The target is an HPr domain-containing protein from Anaeromassilibacillus sp. An172. Its binding site is a largely hydrophobic helical surface bordered by strand and loop residues, and its partner here is a helical minibinder of 91 residues.

Target sequence: MEVFKLYTRNIIIKNLDDAKSIVNIANKYKNLSIKISKDDYSIDAHSIMGVISMGVLNSEFSGAISLNVDGDVPEDFKKDIENYVVNESL

Starting binder sequence: SEELEEKIRELFKELIEEILELGREKNMEEEAKEAIRAAITIMSLKLTAETVERFIEVFEEDAENGPFSKKFAEFLEKVLELLKKEEEENN

Predicted structure:
């Protein structure tokens, strides 16, 4: 498949409300292949169970995680995730 | 309290056993591993009645997407009962 259309941002999820918001955003765009990853672990962002499994809510968890989307990304999606993006929203 | 923590730990052990059995029963072993990671993450938190109520709401909404979220909601309802009982006894 084509790899020219990979959209990547670093995001921070700080609490359960953030995690649910990310899942809600992902499910607004059900046709997008949206993955969240850190190190060797990657999960489907459409799944609240998956997002929680990243460990982002753990008090010892630190740092950003990678959000990756295959294909074209609508401008509305970029706006929806902007509040969670680091390193490129300065 | 130590008694509350022990009761919650026993409920957690039951949840893990149910996740593993459900994963084998439905041939969803990778999803079961994911669910176990999520359960460990939840147990790492300071669980208040308000936080647990929020998790229950989240997993109830997700219950139609797969079998593990219903098990999480059931577990957390039992945890909530324990937390509210201790809160009443301490007030």
């Amino acid at each position: 498949m084509e790899v020219f259309k990979l959209y990547t941002r670093n995001i921070i999820i700080k609490n359960l409300d953030d995690a649910k918001s990310i899942v809600n955003i992902a499910n607004k765009y059900k046709n997008l292949s949206i993955k969240i990853s850190k190190d060797d672990y990657s999960i489907d962002a459409h799944s609240i169970m998956g997002v929680i499994s990243m460990g982002v809510l753990n008090s010892e968890f630190s740092g950003a995680i990678s959000l990756n989307v295959d294909g074209d990304v609508p401008e509305d999606f970029k706006k929806d995730i902007e509040n969670y993006v680091v390193n490129e929203s300065l | 309290s130590e008694e509350l923590e022990e009761k919650i730990r026993e409920l957690f052990k039951e949840l893990i056993e149910e996740i593993l059995e459900l994963g084998r029963e439905k041939n969803m072993e990778e999803e079961a591993k994911e669910a176990i990671r999520a359960a460990i993450t939840i147990m790492s938190l300071k669980l208040t009645a308000e936080t647990v109520e929020r998790f229950i709401e989240v997993f109830e909404e997700d219950a139609e997407n797969g079998p593990f979220s219903k098990k999480f909601a059931e577990f957390l309802e039992k945890v909530l009962e324990l937390l509210k009982k201790e809160e009443e006894e301490n007030n």

Every structure and binding outcome described here is computed, and none is measured. Each design mutates the parent sequence, meaning the best binder so far.

At the start, binder helices 2 and 3 cover the target's I48, M49 and I52, and helix 4 also reaches M49. Target residues Y41, S53 and L57 line the helix 2 side of the site, while L16, D17 and K20 meet helix 3.

## Design 1: E34R, S44T, L45F

If E34R, S44T and L45F are made, binding is predicted to be poorer. In binder helix 2, E34 rests on target M49 and G50, whereas arginine only grazes target Y41, I43 and S53. Binder T44 gains a backbone hydrogen bond to target N58, which F45 in the following loop also reaches, but binder F55 loses target L57. The gains at the rim apparently fail to offset the lost packing.

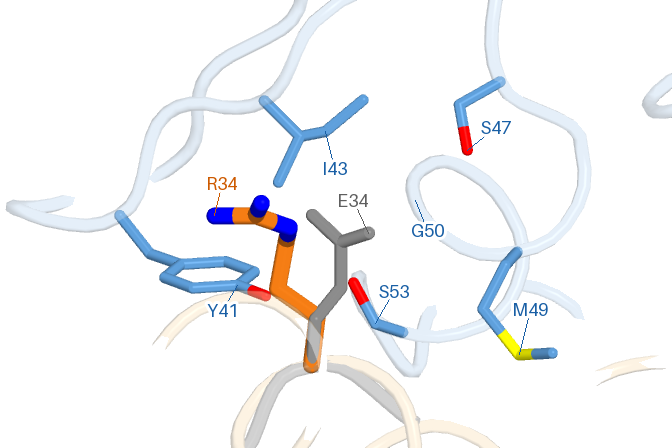
E34R, with the old side chain in gray, the new one in orange and target residues including M49 and G50 in blue. The close-ups each come from a single predicted structure, whose polar contacts are dashed; the text follows the consensus of the predictions, so the two can differ.

## Design 2: R37Q, F59A, D62E

For R37Q, F59A and D62E, the predicted change in binding is a large decrease. Alanine gives up the packing of F59, in binder helix 3, against target M49 and I52, and the binder shifts. Binder Q37 keeps target Y41 but loses S53, while binder E62 stays on target I48. Removal of the aromatic ring is a plausible cause, although this design does not isolate it.

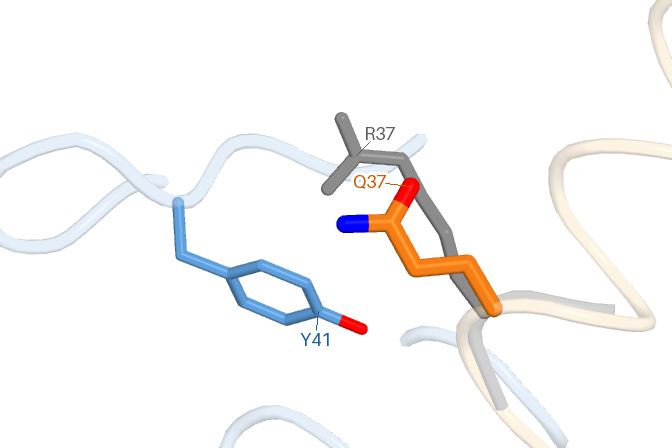
R37Q beside target Y41, with the old binder laid onto the new pose.

## Design 3: F72W

Built from the parent sequence, the F72W variant is modelled as a much weaker binder. Either ring at this helix 4 position touches target M49. With tryptophan, however, binder E34, T41 and L45 lose target M49, G55 and L57 respectively, despite new packing elsewhere. The larger indole seems to fit only at the expense of other parts of the interface.

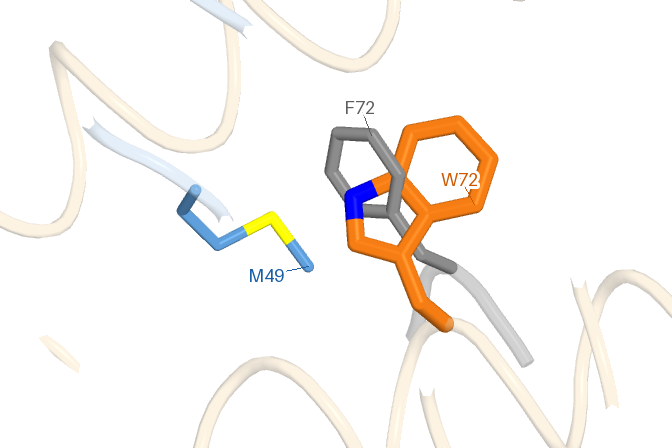
F72W beside target M49.

## Design 4: E34L

If E34L is made, binding is expected to be comparable, and the parent sequence stands. Leucine preserves glutamate's contacts with target M49 and G50 and adds S53. This suggests that the position contributes through the carbon portion of its side chain, with little need for a negative charge.

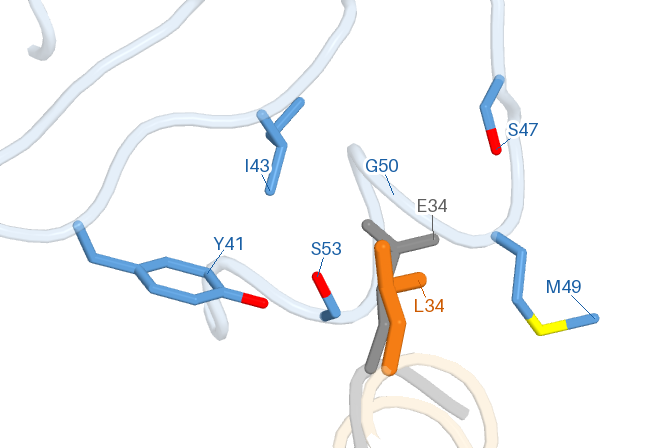
E34L near target M49, G50 and S53.

## Design 5: E34I, R54Y, E61N

For E34I, R54Y and E61N, predicted binding is essentially unchanged, and the mutations are not kept. Binder I34 retains target M49. Helix 3 loses its salt bridges, from R54 to target D17 and from E61 to target K20, but the new tyrosine lies against target L16, D17 and K20 and hydrogen-bonds to D17. Either these contacts compensate or the ion pairs contribute little, as is common where water competes for the charges.

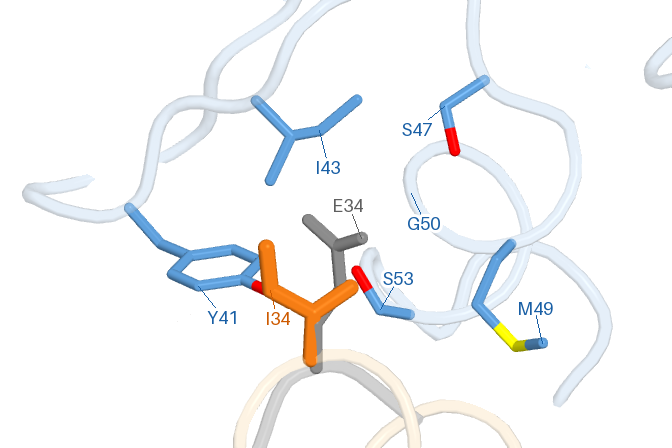
E34I near target M49, G50 and S53.

## Design 6: R37G, S44R, F55W

The variant carrying R37G, S44R and F55W is predicted to bind far more weakly than the parent sequence. Glycine removes the side chain that lies on target Y41 and S53, and nearby binder residues E34 and A35 lose target M49. Binder R44 reaches target E60, while binder W55 trades target L57 for I48 and I52. Glycine may loosen helix 2, but its effect cannot be separated from the others.

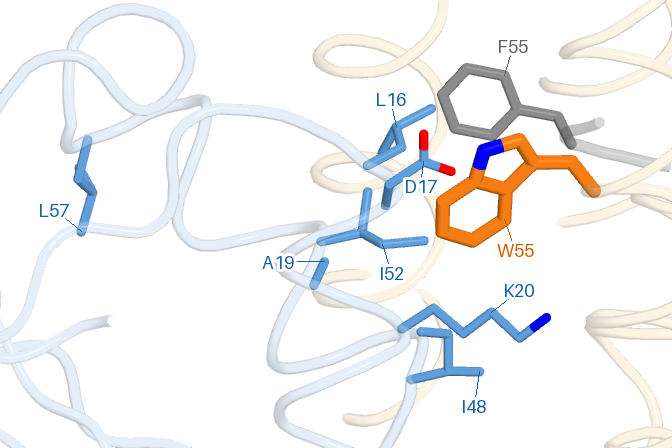
F55W among target L16, I48, I52 and L57.

## Design 7: F59Q

If F59Q is made, binding is expected to be much poorer. Phenylalanine sits against target M49 and I52, whereas glutamine only skims them and I48. The binder shifts, and its E34 comes away from target M49 and G50. A polar amide appears to be a poor substitute for a broad nonpolar ring on this patch, consistent with the earlier design containing alanine here.

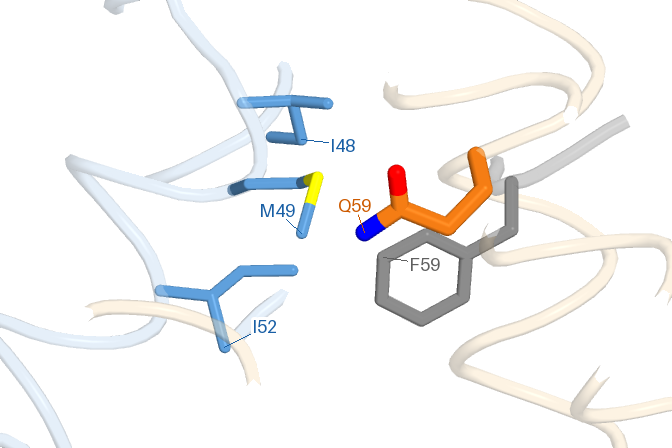
F59Q beside target I48, M49 and I52.

## Design 8: A38L, T41V, F55Y

The computed effect of A38L, T41V and F55Y is a large decrease in binding. In helix 2, L38 touches the same target residues as alanine (M49, I52 and S53), while V41 leaves target I52 and G55, keeping L57 and adding V56. Binder Y55 and L45 both lose target L57. Extra bulk at position 38 may hold the helix off its seat, though any of the mutations could contribute.

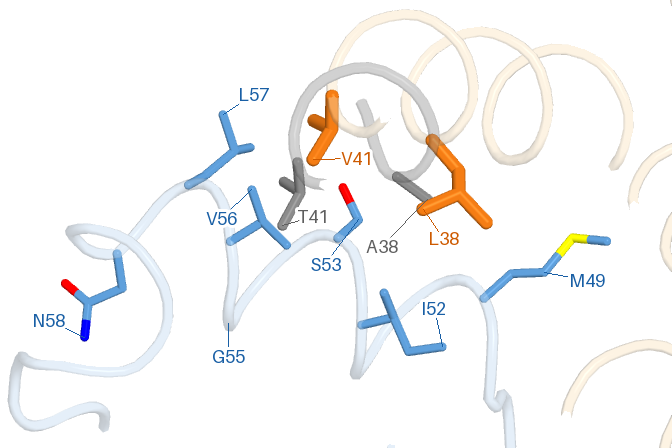
T41V and A38L near target M49, I52, S53 and L57.

## Design 9: G66N

Built from the parent sequence, the G66N variant is predicted to be the stronger binder and is carried forward. Glycine in this binder loop has no lasting contact with the target, and asparagine only brushes target M49. So light a touch does not explain the gain. Replacing a flexible glycine may instead steady the loop.

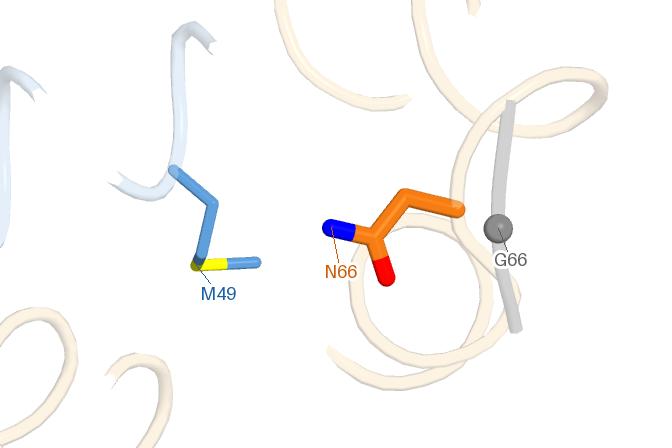
G66N near target M49.

## Design 10: A38I

If A38I is made in the new parent sequence, binding is predicted to be much poorer. Alanine nestles against target M49, I52 and S53, while isoleucine exchanges I52 for G50. The binder moves, its T41 losing target I52 and its R37 losing target S53. Together with the earlier leucine design, this suggests a space that suits a methyl group and cannot comfortably take a branched chain.

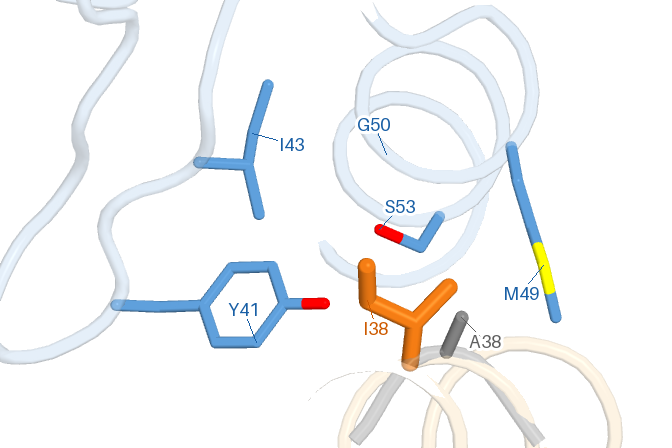
A38I near target M49, G50 and S53, with the old binder laid onto the new pose.

## Design 11: R37W, T41Y, E61S

For R37W, T41Y and E61S, the predicted change in binding is a decrease. Binder W37 keeps target S53 but loses target Y41. The tyrosine at binder position 41 meets target S53, M54 and G55, giving up threonine's contacts with I52, L57 and N58. Binder S61 cannot form the salt bridge to target K20. The added rings seem to relocate packing without improving it, though no single mutation can be blamed.

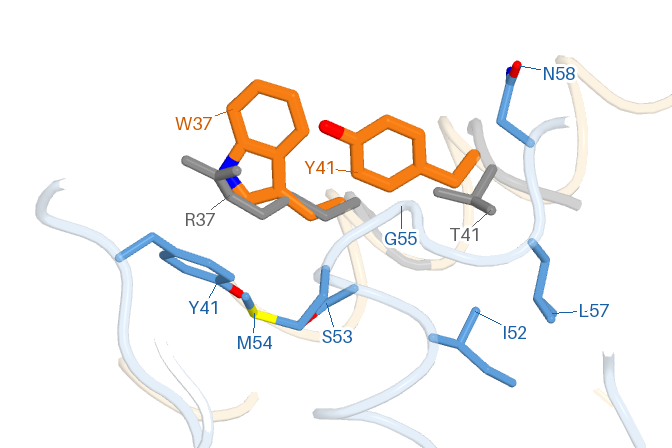
T41Y and R37W near target Y41, S53, M54 and G55.

## Design 12: F59M

The F59M variant is modelled as a weaker binder than the parent sequence. Methionine makes only glancing contact with target I48, M49 and I52, and binder R54 loses target L16. The penalty is smaller than that seen with glutamine. Nonpolar character therefore seems to supply part of what position 59 needs, with the ring's size and shape supplying the rest.

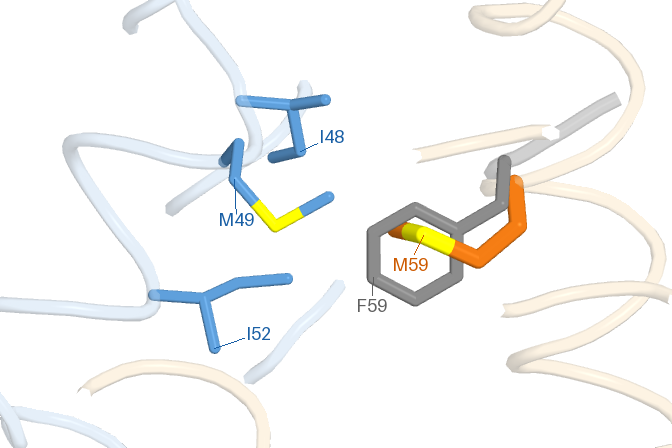
F59M beside target I48, M49 and I52.

## Design 13: S44E, E57P, S69Y

If S44E, E57P and S69Y are made, binding is expected to be far poorer. In helix 4, S69 hardly reaches the target, whereas tyrosine packs against target I48 and M49 and hydrogen-bonds to S47 and the M49 backbone. Binder E44 keeps serine's hydrogen bond to target N58, but binder T41 loses target L57 and N58.

Binder position 57 has no steady target contact in either form, yet it lies within helix 3. Proline cannot donate a backbone hydrogen bond and may distort that helix, masking any benefit of the tyrosine.

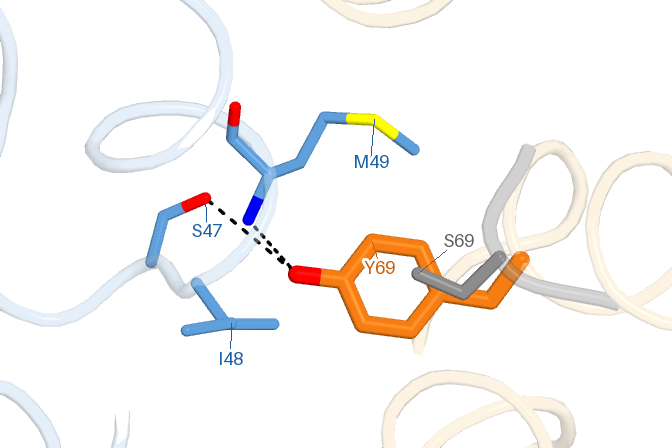
S69Y beside target S47, I48 and M49.

## Design 14: T41Q, S44K, R54Q

The computed effect of T41Q, S44K and R54Q is an increase in binding, and all three join G66N in the parent sequence. Binder Q41 settles on target S53 and G55, releasing I52, L57 and N58, while binder I42 and F55 take up target I52. Binder K44 replaces a hydrogen bond to target N58 with packing. Binder Q54 only grazes target L16, and the salt bridges to target D17 and K20 disappear. Better hydrophobic cover of target I52 may outweigh these losses, but the credit belongs to the combination.

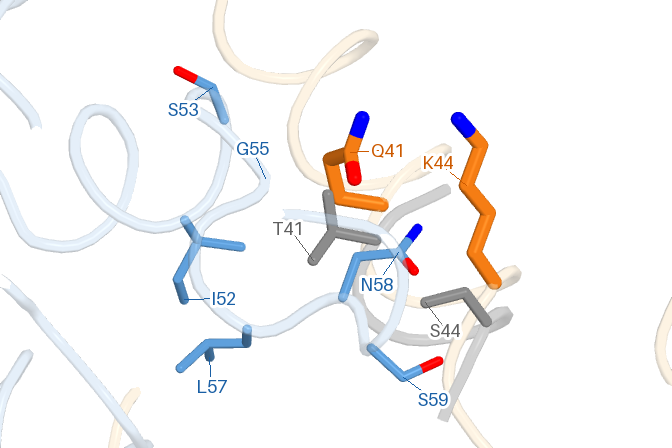
T41Q and S44K near target I52, S53, G55 and N58.

## Design 15: D62Q

Built from this parent sequence, the D62Q variant is predicted to be the weaker binder. Both side chains reach from helix 3 to target I48. Although binder E34 gains hydrogen bonds, binder K44, F55 and V58 lose target N58, I52 and K20 respectively. The local contact does not explain the decline, which may reflect glutamine's extra length or missing charge.

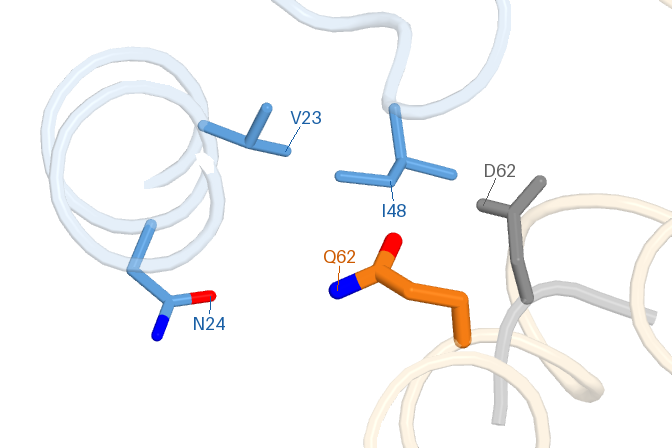
D62Q near target V23, N24 and I48.

## Design 16: E2K, E30Y, D62E

If E2K, E30Y and D62E are made, binding is expected to be poorer. Position 2 in binder helix 1 stays clear of the target, and Y30 in helix 2 only brushes target S42. Binder E62 keeps target I48, hydrogen-bonds to its backbone and adds packing on target S47. These gains leave the result unexplained. A preference for the shorter aspartate fits every variant at position 62, although glutamate is never tested alone.

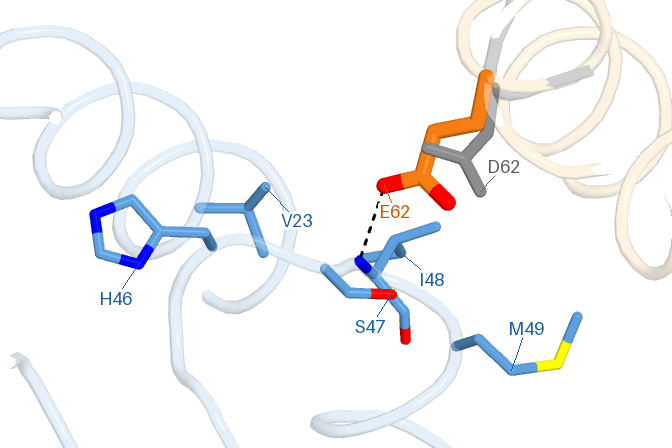
D62E near target S47, I48 and M49.

## The resulting binder

The best sequence by predicted binding is design 14, which differs from the start by T41Q, S44K, R54Q and G66N. Its interface is modelled with confidence.

Final binder sequence: SEELEEKIRELFKELIEEILELGREKNMEEEAKEAIRAAIQIMKLKLTAETVEQFIEVFEEDAENNPFSKKFAEFLEKVLELLKKEEEENN

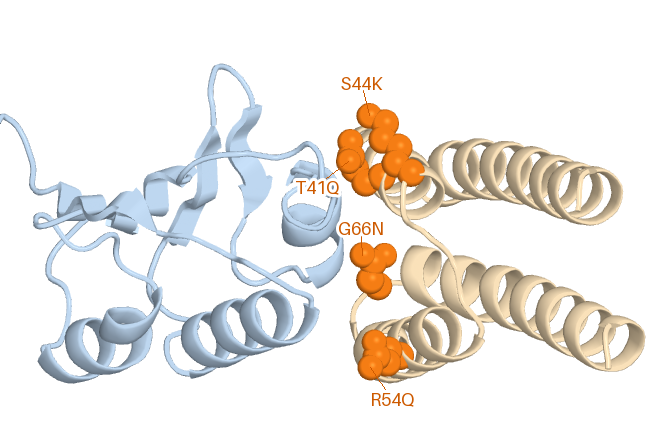
The whole final complex, with the target in pale blue, the binder in pale orange and the side chains changed by T41Q, S44K, R54Q and G66N as orange spheres.

The predictions favor a closely fitted nonpolar surface over target I48, M49 and I52. On the binder, this means a small alanine at 38 and phenylalanines at 59 and 72, with a short aspartate at 62. Binder F55 and V58 extend the packing toward target L16, L45 covers target L57, and R37 lies along target Y41 and S53.

The binder's rim allows more choice. Position 34 accepts glutamate or leucine, asparagine is preferred to glycine at 66, and Q41, K44 and Q54 are favored as a set, with the starting salt bridges apparently dispensable. The predictions argue against branched bulk at 38, loss of the ring at 59, tryptophan at 72 and longer side chains at 62. Less directly, they also warn against introducing glycine or proline into the contacting helices.